The target is pyrimidine/purine nucleoside phosphorylase from Pantoea.

Target sequence: MSDTLTFDRTYIFFDGRVVLRDFYQDDIKLTMGYMAKGEFKWLADKTERFTIVSGLANFIFDGKIIPAEPGSIITVPEGKTFTVHVSEPIDYRCYYG

Starting minibinder: RFEAAEGPYEIRNRFTLTKDSDDFQIFLIFIREAFEKSGVKDPKQIQEILERELKQVLEILNS

Predicted structure:
């Protein structure tokens, strides 16, 4: 297990309502994300594994509504378009693959 | 792909963080600046985000 974590870059989307911070531990990418109250549509180019740290939201794809609260783990399969409907601003961690 | 996203703004700053690093303050300054530029105006909200992020970083480094 690596003793290092490399912070790589920040992405700011939706006029600042979404802030993503990308890290690598060895070759493993992870994102620490923030989404303000609102509704945000995404494409999962790779499977996305969300862990919610704070806030409240619904993840919506394949006709399903998956509620998310602190501690929730949501997996969005590769190739899916999904919507995150945020009712209280969320902080989350996301792993890929 | 950011197909549904409205224009990303990208800031590329590379830091390597370790358990014994003195760079945590510099890292936190960059993250605070990003949130201020993003339009998060409440200093208490930003501080809470930074504290949660630092806790997660330390958990990852100590795991």
């Amino acid at each position: 297990m690596s003793d290092t974590l490399t912070f790589d870059r920040t992405y700011i989307f939706f006029d600042g309502r979404v802030v993503l911070r990308d890290f690598y531990q060895d070759d493993i990418k992870l994102t620490m994300g923030y989404m303000a109250k609102g509704e945000f549509k995404w494409l999962a180019d790779k499977t996305e594994r969300f862990t919610i740290v704070s806030g409240l939201a619904n993840f919506i794809f394949d006709g399903k509504i998956i509620p998310a609260e602190p501690g929730s783990i949501i997996t969005v399969p590769e190739g899916k378009t999904f919507t995150v409907h945020v009712s209280e601003p969320i902080d989350y961690r996301c792993y890929y693959g | 792909r950011f197909e549904a996203a409205e224009g990303p703004y990208e800031i590329r700053n590379r830091f390597t963080l370790t358990k014994d690093s003195d760079d945590f303050q510099i890292f936190l300054i960059f993250i605070r600046e990003a949130f201020e530029k993003s339009g998060v105006k409440d200093p208490k909200q930003i501080q809470e985000i930074l504290e949660r992020e630092l806790k997660q970083v330390l958990e990852i480094l100590n795991s």

Nothing was measured in the lab: every structure and every effect described here came from computational prediction.

## Mutant 1: Glu6Ala, Ile31Val, Glu53Gln

With Glu6Ala, Ile31Val and Glu53Gln, the binder was predicted to bind more weakly than the starting design, which remained the reference. Glu6 had sat near the like-charged target Asp15, Ile31 against target Phe7, and Glu53 against target Met32 while salt-bridging target Arg21. The mutant could not be placed reliably, so the missing charge at position 53 was only a suspect.

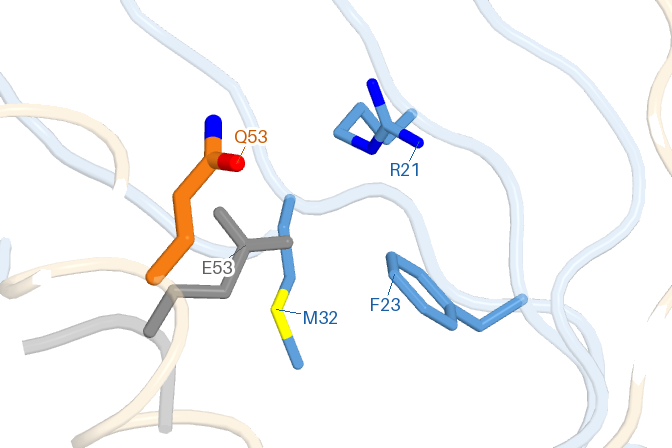
Glu53Gln with target Arg21, Phe23 and Met32, showing the old side chain in gray, the new in orange and target residues in blue. These views use one predicted model apiece and draw its polar contacts as dashes; the description keeps to bonds found in a majority of the models.

## Mutant 2: Ile11Gln

Ile11Gln roughly matched the reference in predicted binding and was not kept. Both residues made the same backbone hydrogen bond from the binder's first strand to target Thr10, suggesting that the main chain mattered most here.

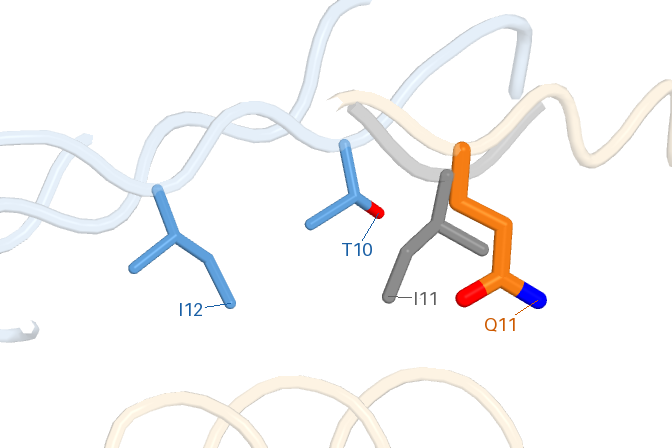
Ile11Gln with target Thr10 and Ile12.

## Mutant 3: Asn13Ala, Phe27Met, Ser38Ala

Asn13Ala, Phe27Met and Ser38Ala brought a predicted loss of affinity and were dropped. Ala13 retained the backbone bond to target Asp8 and added contact with target Phe7. In the first helix, Met27 kept target Phe23 but lost Phe7, while Ala38 traded a hydrogen bond to target Gly16 for packing against Ile12. Either loss could have contributed.

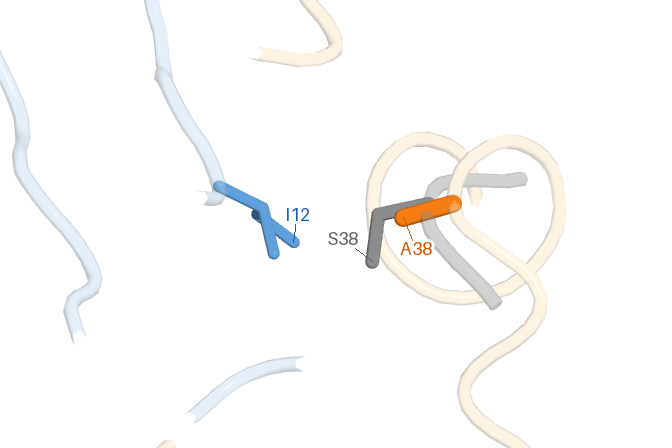
Ser38Ala with target Ile12, the old binder superposed on the new pose.

## Mutant 4: Leu17Met, Val57Arg, Ser63Asp

Together, Leu17Met, Val57Arg and Ser63Asp greatly weakened the modelled interaction, leaving no trustworthy pose. Leu17 had paired its backbone with target Leu5, Val57 had rested on target Leu5 and Met32, and Ser63 had only grazed the target. Putting a long, charged arginine against those hydrophobic residues was a plausible cause.

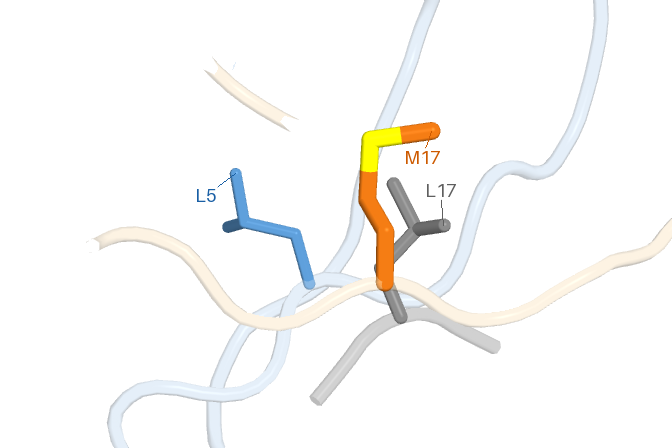
Leu17Met with target Leu5.

## Mutant 5: Phe2Gly, Ile49Leu, Leu61Asp

The binder carrying Phe2Gly, Ile49Leu and Leu61Asp was predicted to bind far more weakly than the reference. The original residues had covered, respectively, target Phe13, Tyr34, and Thr4 with Leu5. No dependable pose emerged, but glycine removes a ring and aspartate replaces nonpolar surface with charge, so lost hydrophobic packing seemed likely.

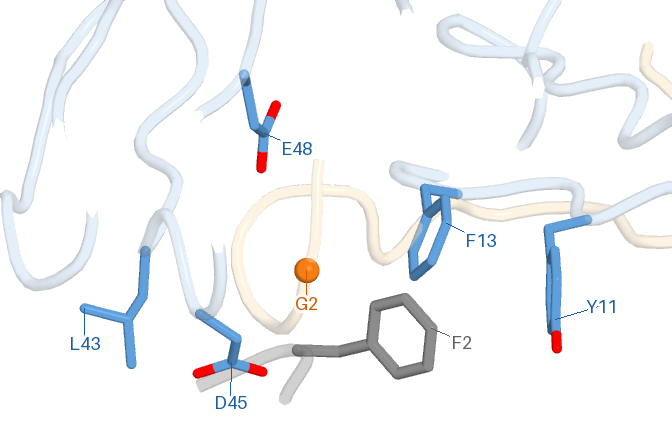
Phe2Gly superposed on the earlier pose, with target Tyr11, Phe13 and Leu43.

## Mutant 6: Ile11Ala, Arg12His, Ile60Phe

Ile11Ala, Arg12His and Ile60Phe outperformed the reference in predicted binding, and this mutant replaced it. Ala11 kept the backbone bond to target Thr10. Arg12 had held a positive charge beside target Arg9, whereas His12 hydrogen-bonded to it. In the second helix, Ile60 had reached only target Leu5, but Phe60 also met Gln25, Leu30, Met32 and Arg93. Reduced repulsion and broader packing may both have helped, though neither was isolated.

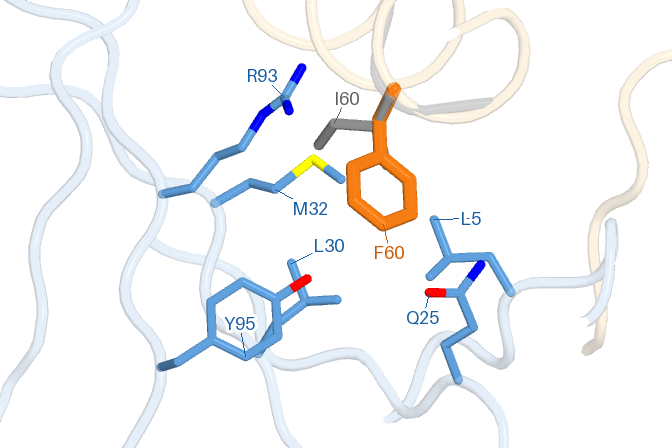
Ile60Phe with target Leu5, Gln25, Leu30, Met32 and Arg93, the old binder superposed on the new pose.

## Mutant 7: Ser38Tyr, Arg52Leu, Leu61Glu

Ser38Tyr, Arg52Leu and Leu61Glu registered a large loss of predicted affinity, with no convincing placement. In the reference, Ser38 lay against target Ile12 and Leu61 against target Leu5, while Arg52 leaned on target Tyr34 and salt-bridged Asp91. Leucine cannot form that bridge, although the added bulk at 38 or charge at 61 could also have been responsible.

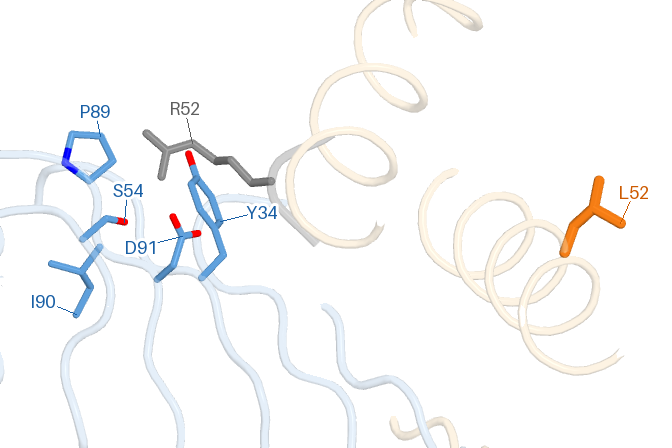
Arg52Leu superposed on the earlier pose, with target Tyr34, Ser54 and Asp91.

## Mutant 8: Arg1His, Phe15Asp, Glu59Asp

The main point about Arg1His, Phe15Asp and Glu59Asp was that they sharply weakened the computed interaction. Binder positions 1 and 59 made little contact before or after. In the second strand, Asp15 preserved the backbone bond to target Phe7 but lost the packing against it, suggesting that strand pairing alone was insufficient here. Binder Phe2 also left target Phe13.

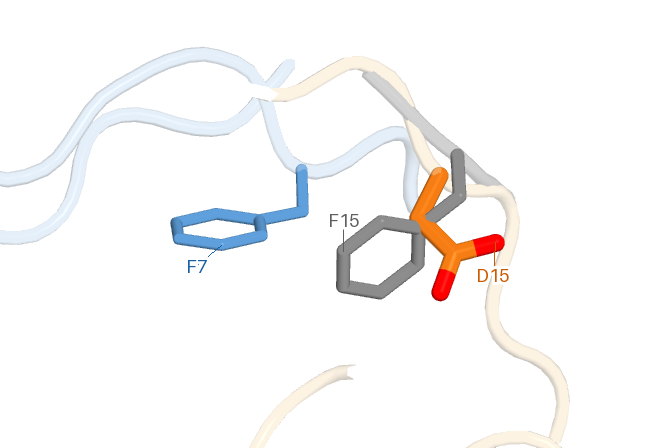
Phe15Asp with target Phe7.

## Mutant 9: Phe27Leu

With Phe27Leu, the binder was expected to bind about as strongly as the reference, which stayed in place. Leucine held on to target Phe7 but gave up Arg21 and Phe23. Binder Phe30 and Ala34 picked up target Phe7 and Thr10 respectively, perhaps compensating.

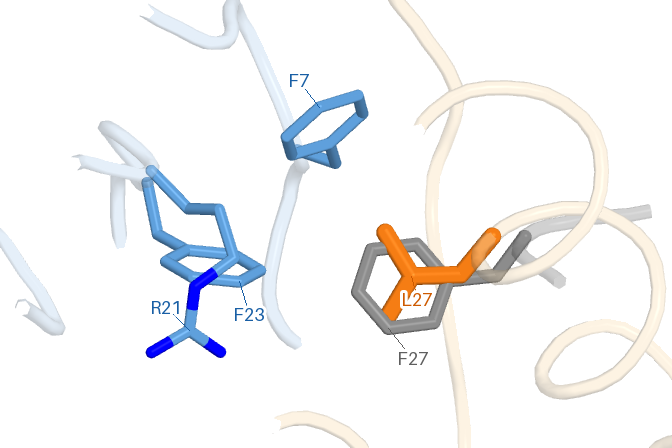
Phe27Leu with target Phe7, Arg21 and Phe23.

## Mutant 10: Lys19Val

Lys19Val stood about level with the reference in the predictions and was not adopted. Both side chains merely brushed target Asp3, consistent with a loop position that contributed little.

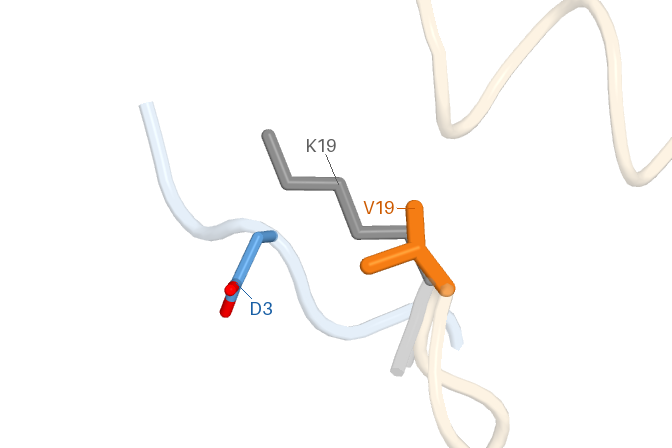
Lys19Val with target Asp3.

## Mutant 11: Gly39Met

Gly39Met showed a drop in predicted affinity. Neither residue touched the target consistently, so direct contacts did not explain it. The binder's loop between the helices may have needed a backbone conformation that glycine adopts more easily.

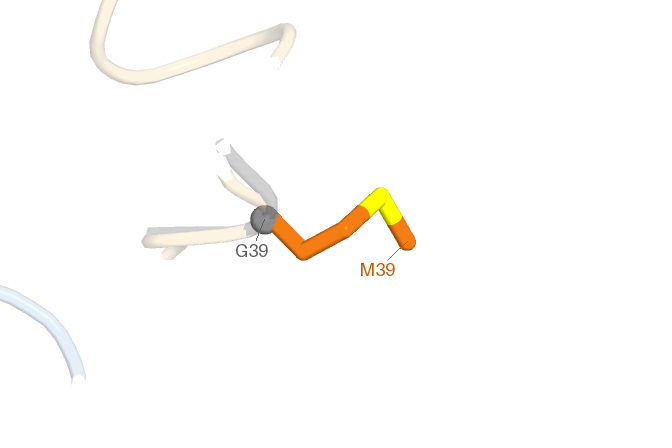
Gly39Met, with no target residue near enough to draw.

## Mutant 12: Thr18His, Val40Thr, Phe60Tyr

Thr18His, Val40Thr and Phe60Tyr severely weakened the modelled interaction and left the pose uncertain. Thr18 and Val40, both in loops, had touched target Thr4 and Asp15 respectively. The site around Phe60, including target Leu5, Leu30 and Met32, may have accommodated a hydroxyl poorly, but the three effects could not be separated.

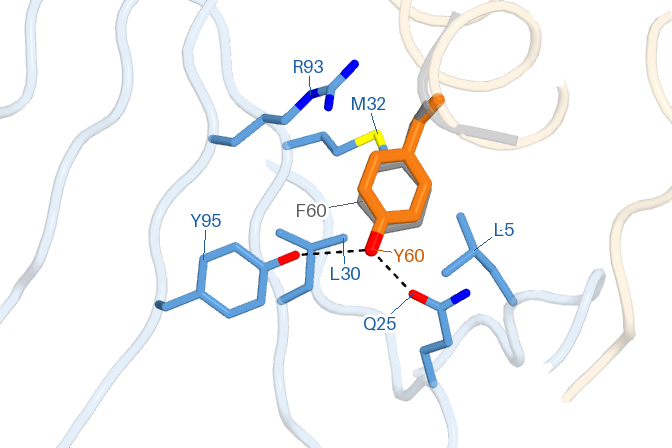
Phe60Tyr with target Leu5, Gln25, Leu30, Met32 and Arg93.

## Mutant 13: Arg1Tyr, Tyr9Leu, Arg52Lys

The binder with Arg1Tyr, Tyr9Leu and Arg52Lys was predicted to bind much more weakly than the reference. Arg1 had lacked a stable partner, Tyr9 had both paired with and packed against target Ile12, and Arg52 had engaged target Tyr34 and Asp91. Lysine keeps the charge but lacks arginine's flat guanidinium group. Without a reliable pose, the cause remained open.

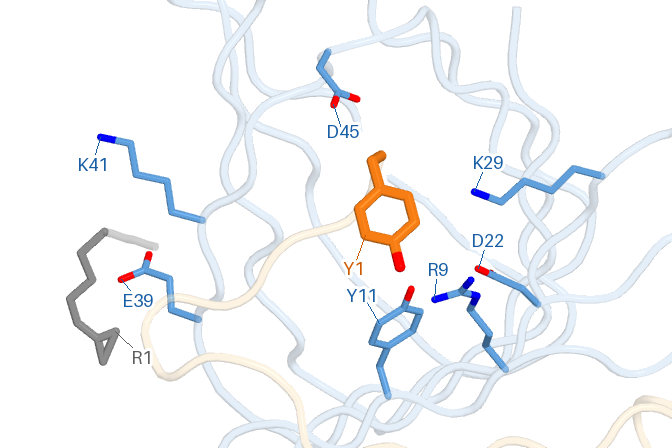
Arg1Tyr superposed on the earlier pose, with target Arg9, Tyr11, Glu39 and Asp45.

## Mutant 14: Phe27Tyr

Phe27Tyr surpassed the reference in predicted binding and was carried forward. The ring stayed on target Phe7, while simple packing against target Arg21 became a hydrogen bond. Binder Phe30 and Ile31 also closed onto target Phe7. Tyrosine probably suited this spot by offering a ring to an aromatic neighbour and a hydroxyl to a charged one.

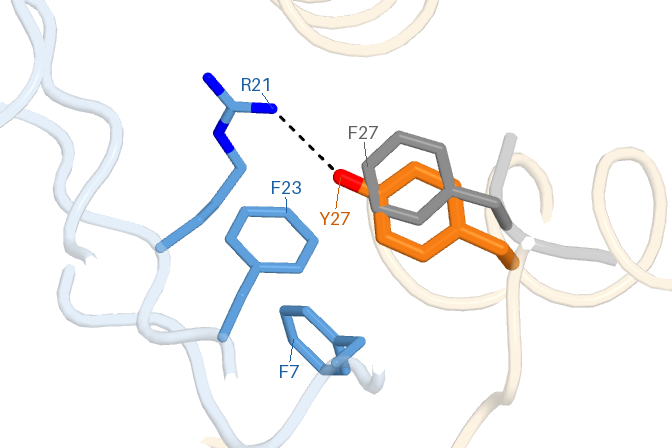
Phe27Tyr with target Phe7, Arg21 and Phe23.

## Mutant 15: Ile31His

Ile31His produced a steep fall in predicted affinity and could not be positioned with confidence. Ile31 had packed from the first helix against target Phe7 and Thr10, where a flat, polar imidazole presumably fitted poorly.

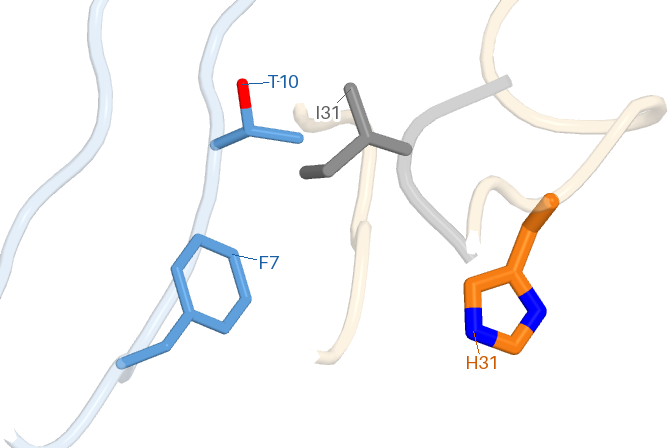
Ile31His superposed on the earlier pose, with target Phe7 and Thr10.

## Mutant 16: Arg1Gln, Phe2His, Gln56Ser

Arg1Gln, Phe2His and Gln56Ser weakened the computed interaction. Gln1 exchanged a backbone bond with target Leu43 for contacts including Trp42 and Tyr92. His2 left a hydrophobic cluster around target Phe13 and Phe14 for Tyr11 and Asp22. Ser56 gave up target Met32 and Val53 to hydrogen-bond with Asp91. The new contacts apparently did not make up for the lost packing, and binder Tyr27 also lost its bond to target Arg21.

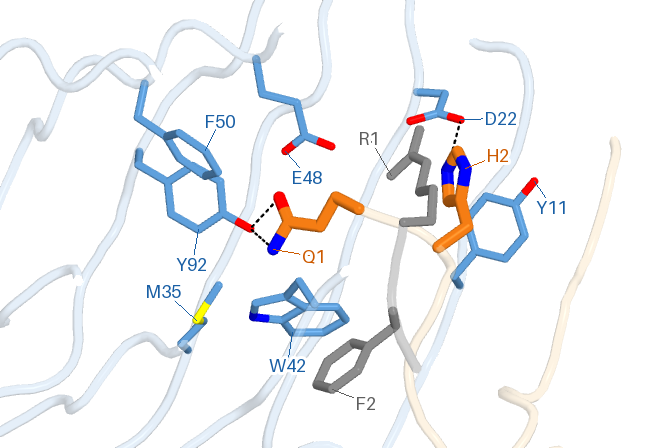
Arg1Gln and Phe2His with target Tyr11, Asp22, Trp42, Glu48 and Tyr92.

## Mutant 17: Phe30Met

With Phe30Met, the binder was predicted to bind far more weakly than the reference. Both residues touched target Phe7, so their contacts did not account for so large an effect. The ring may have braced the first helix, since binder Ile31 lost target Thr10 in its absence.

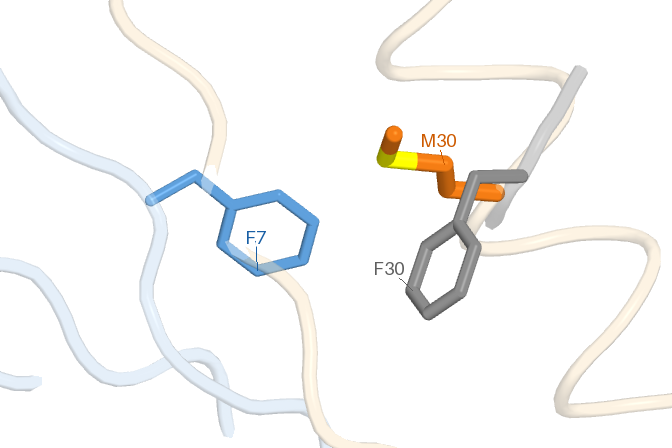
Phe30Met with target Phe7.

## Mutant 18: Glu3Asn, Glu10Val, Phe35Leu

Glu3Asn, Glu10Val and Phe35Leu outperformed the reference in predicted binding and were kept. Asn3 lost a backbone bond to target Lys41, Val10 kept target Tyr11 but lost the Arg9 salt bridge, and Leu35 kept target Ile12 but lost Val19. Binder His12 gained a hydrogen bond to target Asp8. These changes, mostly losses, did not readily explain the improvement.

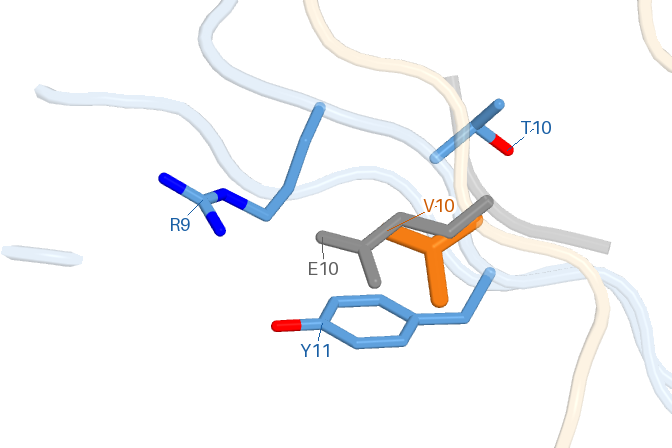
Glu10Val with target Arg9, Thr10 and Tyr11.

## What the predictions favored

Mutant 18 was the best design overall, predicted to bind far better than the start and modelled with a confident interface. It combined the substitutions of mutants 6, 14 and 18.

Final sequence: RFNAAEGPYVAHNRFTLTKDSDDFQIYLIFIREALEKSGVKDPKQIQEILERELKQVLEFLNS

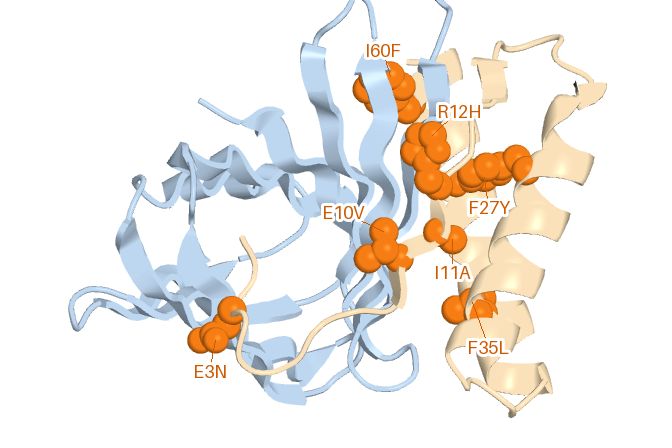
The final complex, with the target pale blue, the binder pale orange and side chains that differ from the start as orange spheres.

The predictions favored a binder whose residues 9 to 17 paired by backbone with the target strand from Leu5 to Ile12. Around target Phe7, they favored aromatic rings at binder positions 15 and 30, isoleucine at 31, and a tyrosine at 27 that also reached target Arg21. In the second helix, the best design set Phe60 against target Leu5, Leu30 and Met32, with Arg52 and Glu53 salt-bridging target Asp91 and Arg21 respectively.

Binder positions 11 and 19 tolerated the substitutions tried. The clearest things to avoid were methionine at 30 or 39 and histidine at 31. On the weaker evidence of combined substitutions, the predictions also disfavored removing the ring at 2, disturbing the second helix's salt bridges, and placing charges at the hydrophobic positions 15, 57 and 61.